Minibinder variants against mouse interleukin-36 beta

The target is interleukin-36 beta from Mus musculus.

Target sequence: SSQSPRNYRVHDSQQMVWVLTGNTLTAVPASNNVKPVILSLIACRDTEFQDVKKGNLVFLGIKNRNLCFCCVEMEGKPTLQLKEVDIMNLYKERKAQKAFLFYHGIEGSTSVFQSVLYPGWFIATSSIERQTIILTHQRGKLVNTNFYIESEK

Starting binder: MRTRAELEEVERLFDEANDLYADVIVSGRLSPAERRFKSPLFQELVRVLADPDGDLDEARELIAAARR

In silico complex, binder last:
Amino acid sequence: SSQSPRNYRVHDSQQMVWVLTGNTLTAVPASNNVKPVILSLIACRDTEFQDVKKGNLVFLGIKNRNLCFCCVEMEGKPTLQLKEVDIMNLYKERKAQKAFLFYHGIEGSTSVFQSVLYPGWFIATSSIERQTIILTHQRGKLVNTNFYIESEK
Amino acid sequence: MRTRAELEEVERLFDEANDLYADVIVSGRLSPAERRFKSPLFQELVRVLADPDGDLDEARELIAAARR
């Protein structure tokens, strides 16, 4: 099939890129010695959760890793996890799994990704947690929810 | 509902929609306002394609509008 996720390089306003160590994503300065993860993205075909104000519904994964971003509750708190699953299997399900869905919003020249399952919670880099990529309801100086993404083709 | 030929065309149009998303919505060539204007066109495109009674000519027109 010609259908496949589309792949995007990611960085932030501080020129940090994402790297995967074990099961944890962190933001680090770009350099020749860093192999950044490439974000895989495909728009959801299930319209149940569409919200024109929040952006397009998308599934998010890591290129070539069979890992997808998933929102789960851990110890009473919405938490971002990487789950081992093929993004195309999520895409093909008639009813989309809400925990894997994000609203892809546009803020200026940047993208934001809001959990569909946990409204008001965003993918962010946390300065408090050693630049870990997390899910947070805070949008302020201690976290960065805004990312530049660019087609890798 | 949809015929087999129409279901195959829906799959091709979803593939075009995925390209449209990368080229138009995510692309850095459009202003933020232009991307916000075109994002609802993409949502409508998905709605038309997902609806078994959706008009595939309307879907093609939405793709063209979003690319303009």
């Amino acid at each position: 099939s010609s259908q496949s996720p589309r792949n995007y390089r990611v960085h932030d306003s501080q020129q940090m890129v994402w790297v995967l160590t074990g099961n944890t994503l962190t933001a680090v300065p770009a350099s020749n010695n860093v192999k950044p993860v490439i974000l895989s993205l495909i728009a959801c075909r299930d319209t149940e959760f569409q919200d024109v104000k929040k952006g397009n519904l998308v599934f998010l994964g890591i290129k070539n890793r069979n890992l997808c971003f998933c929102c789960v509750e851990m110890e009473g708190k919405p938490t971002l996890q990487l789950k081992e699953v093929d993004i195309m299997n999520l895409y093909k399900e008639r009813k989309a799994q809400k925990a894997f869905l994000f609203y892809h919003g546009i803020e200026g020249s940047t993208s934001v990704f809001q959990s569909v399952l946990y409204p008001g919670w965003f993918i962010a880099t946390s300065s408090i947690e050693r630049q870990t990529i997390i899910l947070t309801h805070q949008r302020g100086k201690l976290v960065n929810t805004n990312f530049y993404i660019e087609s890798e083709k | 509902m949809r015929t087999r030929a129409e279901l195959e065309e829906v799959e091709r149009l979803f593939d075009e929609a995925n390209d449209l998303y990368a080229d138009v919505i995510v692309s850095g060539r459009l202003s933020p306002a232009e991307r916000r204007f075109k994002s609802p066109l993409f949502q409508e495109l998905v709605r038309v394609l997902a609806d078994p009674d959706g008009d595939l000519d309307e879907a093609r027109e939405l793709i063209a509008a979003a690319r303009r």

Every structure here is modelled, and every binding outcome is a prediction rather than a measurement.

1. The F14N variant probably binds about as strongly as the starting binder, which remains the working design. Binder Phe14, in helix 1, rests against target Arg45, and the smaller, polar Asn keeps that contact. Binder Glu11 loses its salt bridge to the same arginine, so neither that bridge nor the aromatic ring seems essential.

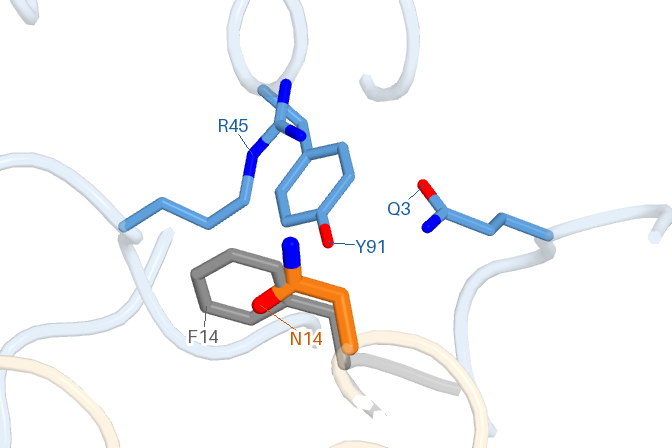
F14N beside target Gln3, Arg45 and Tyr91, with the old side chain gray, the new one orange and target residues blue. Here and below, any dashes link polar atoms that lie close in one sampled model; only those that persist from model to model count as bonds in the text.

2. With V26R+R35S introduced, predicted affinity falls sharply. In the working design, loop residue Val26 sits against target Tyr8 and Ile149, while Arg35 in helix 2 lies along target Ile106 and hydrogen-bonds to the Gly108 backbone. The variant cannot be placed reliably on the target. Adding charge at a hydrophobic patch and shortening the arginine could each hurt, but their effects are not separated.

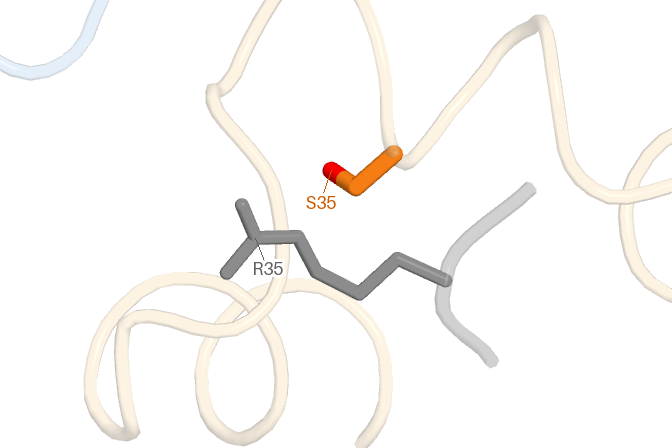
R35S, with the old binder laid onto the new pose and no target residue near enough to draw.

3. Carrying F14L+Y21N, the binder is expected to bind as before. Its Leu14 still meets target Arg45. In helix 1, binder Tyr21 covers target Leu41, Asn56, Val58 and His104 and hydrogen-bonds to the histidine, whereas Asn21 makes only a hydrogen bond to target Asn56. New contacts elsewhere, including binder Val24 against target Ile106, may offset the lost ring.

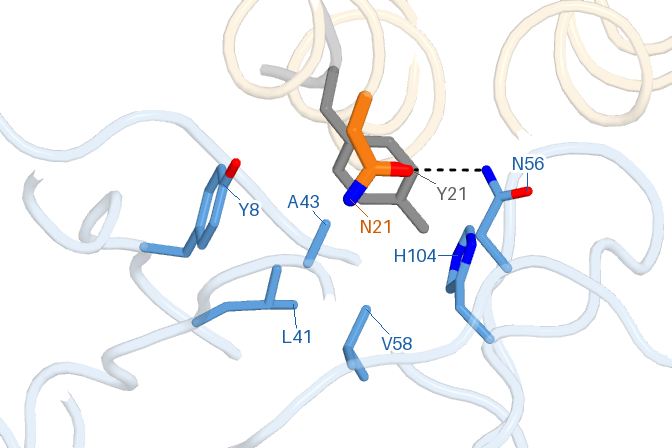
Y21N among target Tyr8, Leu41, Ala43, Asn56, Val58 and His104.

4. The model suggests that Q43N leaves affinity about where it was. Binder Gln43, in helix 2, has a backbone hydrogen bond with target Gln50 and touches Val52. The shorter amide keeps both and adds hydrogen bonds to target Gln50 and the Gly55 backbone. These may gain little because polar groups must give up water to pair with each other.

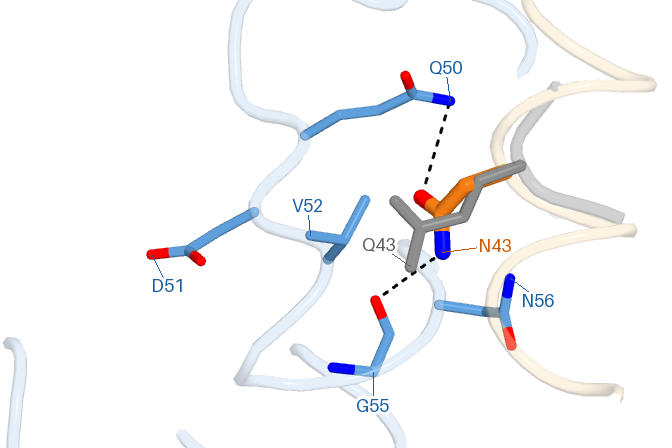
Q43N beside target Gln50, Asp51, Val52, Gly55 and Asn56.

5. The E11Y+Q43K variant is predicted to bind far less strongly, and its pose changes. Binder Glu11, in helix 1, hydrogen-bonds to target Gln3 and pairs with Arg45; Tyr11 instead leans on that arginine and bonds to the target Arg94 backbone. Binder Lys43 loses the bond to target Gln50 and only grazes Val52. Both mutations make the binder more positive, which may suit this arginine-bearing site poorly.

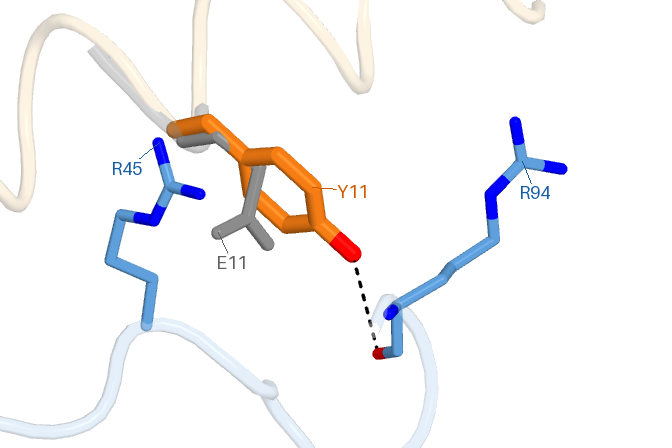
E11Y near target Arg45 and Arg94, with the old binder laid onto the new pose.

6. With F14W introduced, computed affinity holds steady. The binder's larger ring reaches target Gln3 as well as Arg45, while binder Glu11 again loses its salt bridge. Phe, Asn, Leu and Trp have all met the arginine with similar outcomes, suggesting that binder position 14 is permissive.

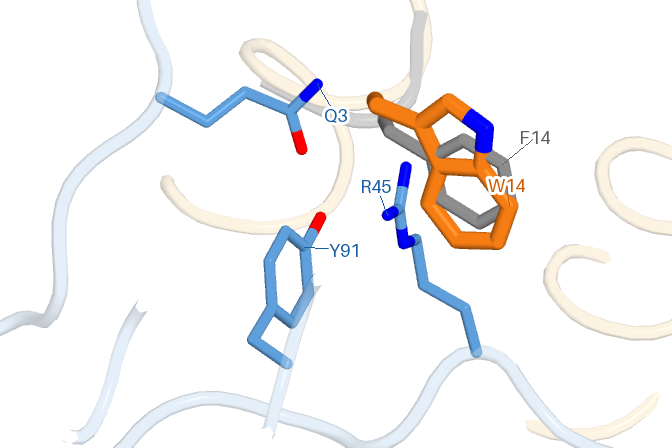
F14W beside target Gln3, Arg45 and Tyr91.

7. Carrying S39A, the binder is expected to bind less readily. Its Ser39, in helix 2, hydrogen-bonds to target Asn56, which Ala, lacking the hydroxyl, scarcely reaches. That loss is a plausible cause in this background, although binder Ala22 also loses contact with target Arg6, and binder Arg47 its bond to target Gln50.

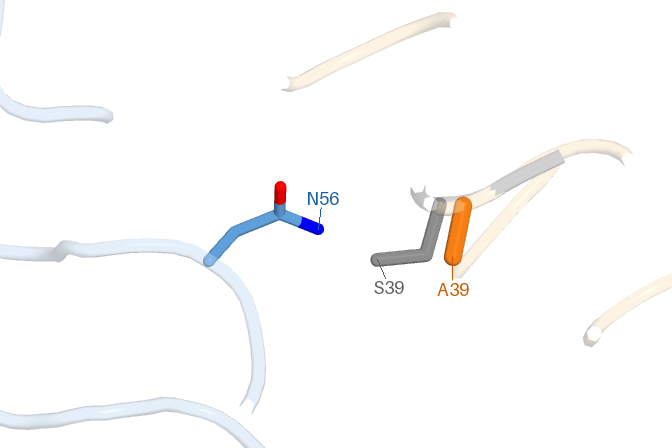
S39A next to target Asn56.

8. The model suggests that A22G+S39A leaves affinity higher than before, and the pair enters the working design. Binder Ala22, in helix 1, presses against target Arg6 and Tyr8, while Gly only brushes them; binder Ala39 again hardly meets target Asn56. The target's Arg6 gives up its bonds with binder Asp15, gaining a backbone hydrogen bond with binder Asp19 and a salt bridge with Asp23. Since S39A alone is unfavorable, the gain points to Gly22 in this background, perhaps because removing a methyl group lets the helix settle differently.

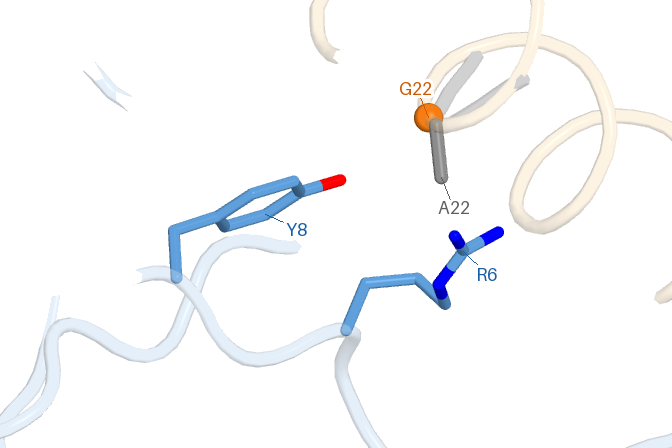
A22G beside target Arg6 and Tyr8.

9. The F42V+A66I variant is predicted to bind far less strongly than the new working design. Binder Phe42, in helix 2, now only skims target Asn56, and Val42 has no lasting target contact. Neither does Ala or Ile at position 66 in helix 3, so direct contacts do not explain the drop. Disturbed packing between the binder's helices might, since the distant binder Asn18 also loses its hold on target Ile42 and Ala43.

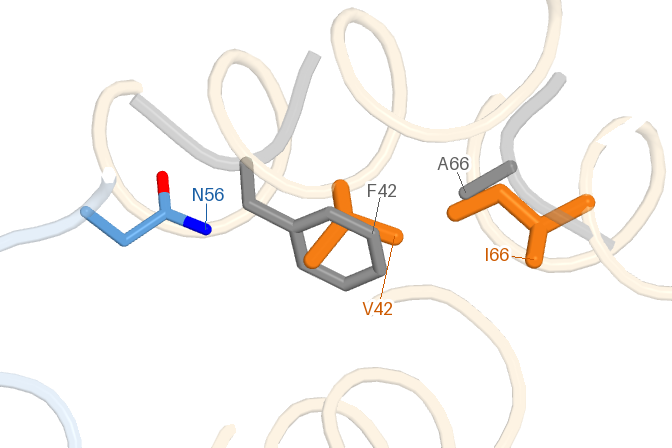
F42V+A66I, with target Asn56 drawn.

10. With M1G+A50S introduced, predicted affinity rises slightly, and both mutations are carried forward. The binder's first residue has no stable target contact either way, and position 50 in helix 2 stays at the fringe of target Arg45 and Thr47. Target Arg6 returns to binder Asp15, dropping its bridge with binder Asp23. Contacts at the mutated sites do not explain the small gain.

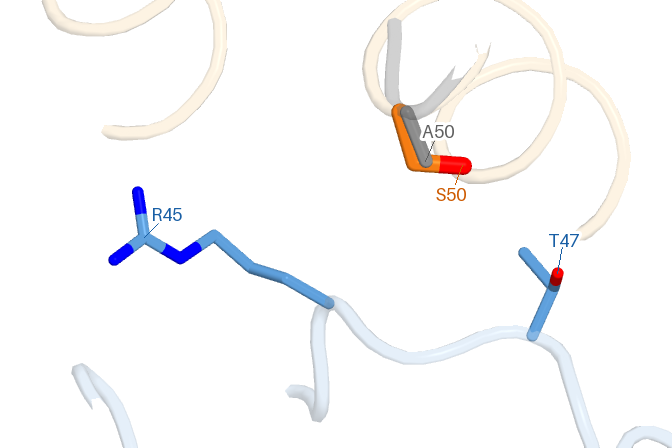
A50S near target Arg45 and Thr47.

11. Carrying Y21M, the binder is expected to bind more readily, and this becomes the working design. Its Met21 gives up the tyrosine's contacts with target Leu41 and His104, keeps Asn56 and adds Ala43. Binder Val24 now reaches target Ile106, and binder Ile25 meets target Tyr8 and Leu41. A slimmer, flexible side chain may let these hydrophobic neighbors close in. Shrinking alone may not suffice, since polar Asn21, tried alongside F14L, brings no gain.

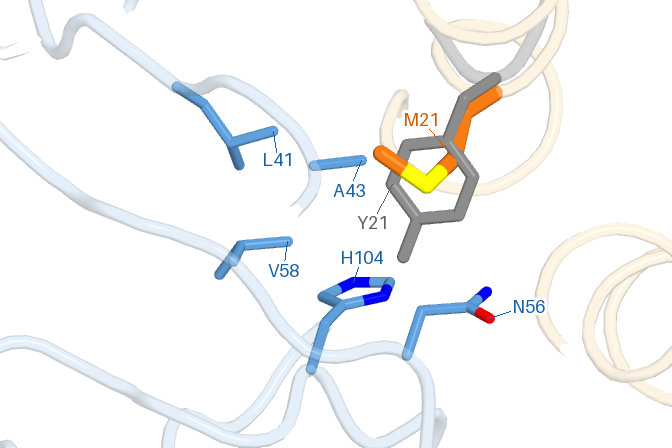
Y21M among target Leu41, Ala43, Asn56, Val58 and His104.

12. The model suggests that G22A+Q43F leaves affinity essentially unchanged, so neither is kept. Binder Ala22 regains contact with target Tyr8. Binder Phe43 spreads over target Gln50, Val52, Gly55 and Asn56, keeping the backbone bond to Gln50 but losing the glutamine's other hydrogen bonds. The mutations could be individually neutral or cancel out; either way, Gly22 is dispensable in this combination.

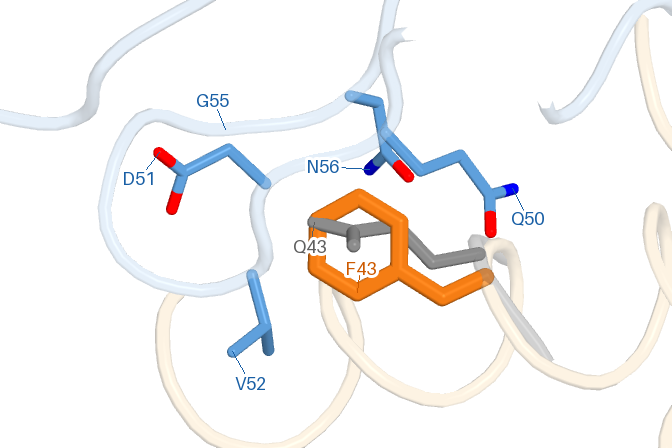
Q43F beside target Gln50, Asp51, Val52, Gly55 and Asn56.

13. The P32S+R47Y variant probably binds about as strongly as the working design. Both sites lie in binder helix 2. Ser32 touches target Gly108 just as Pro does, and Tyr47 settles on target Thr47, which the arginine only grazes. Binder Gln43 meanwhile loses its bonds to the target Asp51 and Gly55 backbones, possibly offsetting the added contact.

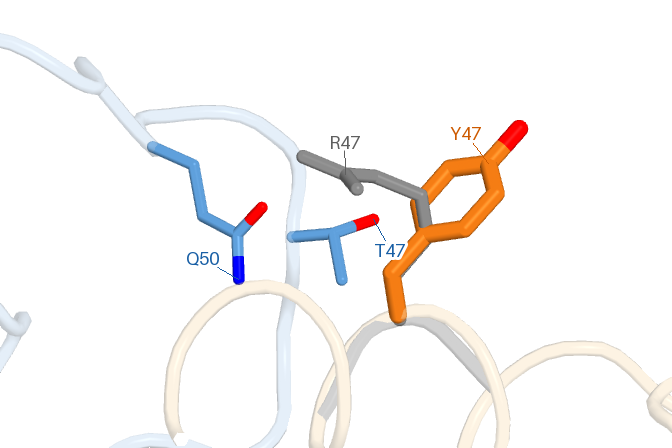
R47Y near target Thr47 and Gln50.

14. With D15Q introduced, modelled affinity falls. Binder Asp15, in helix 1, touches target Gln3 and holds Arg6 through a salt bridge and a backbone hydrogen bond. Neutral Gln keeps only the Gln3 contact, and binder Asn18 comes away from target Arg6 and Ile42. This single mutation suggests that negative charge facing the arginine matters.

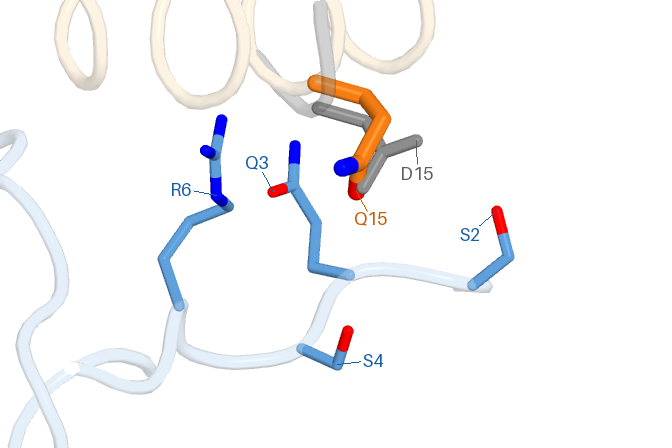
D15Q beside target Ser2, Gln3, Ser4 and Arg6.

15. Carrying V26I, the binder is expected to bind much as before. Val and Ile in this binder loop both rest against target Tyr8, Glu150 and Ser151. The site apparently accepts either branched hydrophobic residue, with the extra carbon reaching no new partner.

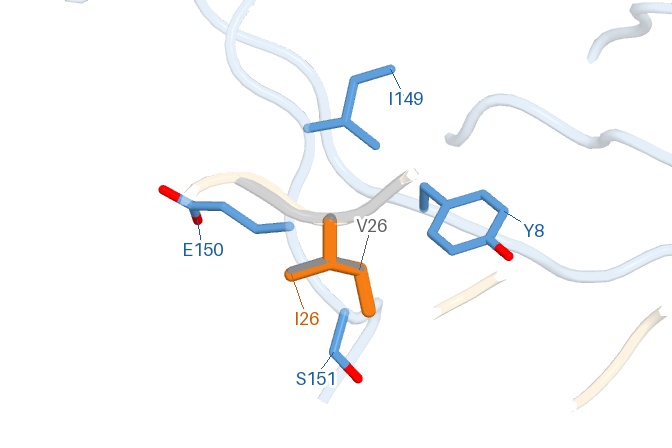
V26I among target Tyr8, Ile149, Glu150 and Ser151.

16. The model suggests that E11D+V24Q leaves affinity far lower than before. No dependable pose emerges, so the new contacts are unknown. The shorter Asp11 may fail to reach target Gln3 and Arg45 as binder Glu11 does, and polar Gln24 may be a poor substitute for binder Val24 against target Ile106. Either or both could be responsible.

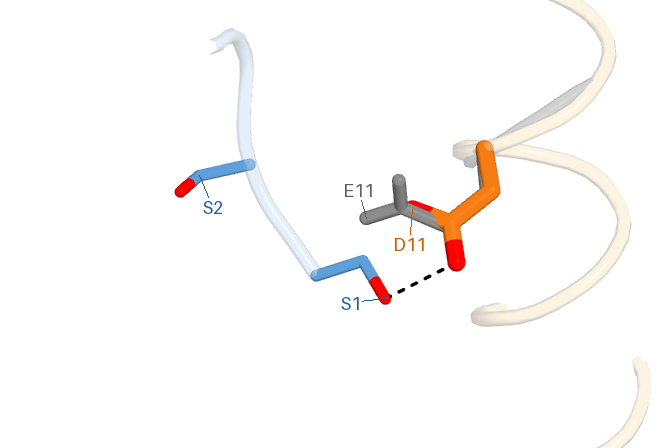
E11D near target Ser1 and Ser2, with the old binder laid onto the new pose.

The best design overall is that of trial 11, which carries M1G+Y21M+A22G+S39A+A50S. It is predicted to bind far better than the starting binder, and its interface is modelled with confidence.

Final binder: GRTRAELEEVERLFDEANDLMGDVIVSGRLSPAERRFKAPLFQELVRVLSDPDGDLDEARELIAAARR

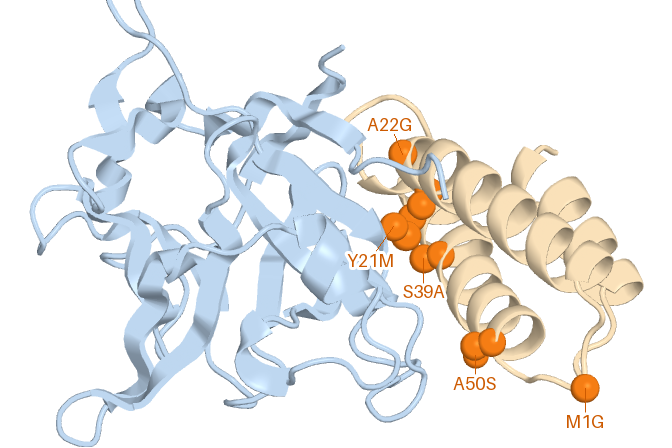
The whole final complex, with the target pale blue, the binder pale orange and side chains that differ from the start as orange spheres.

Against this target, the predictions favor a first helix with an acidic stretch followed by a hydrophobic one. Binder Glu11 pairs with target Arg45, and binder Asp15 and Asp19 with target Arg6, the evidence being clearest for Asp15. The amide of binder Asn18 bonds to the target Ala43 backbone. Further along, Met is preferred to Tyr at binder position 21, beside a small residue at 22, while binder Val24, Ile25 and loop residue Val26 cover target Tyr8, Leu41, His104, Ile106 and Ile149.

Beyond that patch, the favored design makes polar contacts with the target backbone: binder Ser27 with target Ser109 and Ile149, binder Arg35 with target Gly108 through Thr110, and binder Gln43 with target Asp51 and Gly55. Binder positions 14, 32 and 47 look tolerant, and 43 accepts Asn or, alongside G22A, Phe.

The predictions argue against neutralizing binder Asp15, or removing the Ser39 hydroxyl alone from the starting binder. The largest predicted losses come from V26R+R35S, E11Y+Q43K, F42V+A66I and E11D+V24Q. Those pairs isolate no single cause, but they suggest avoiding polar or charged residues at binder positions 24 and 26, replacements for Glu11 or Arg35, and size changes where the binder's helices may support one another.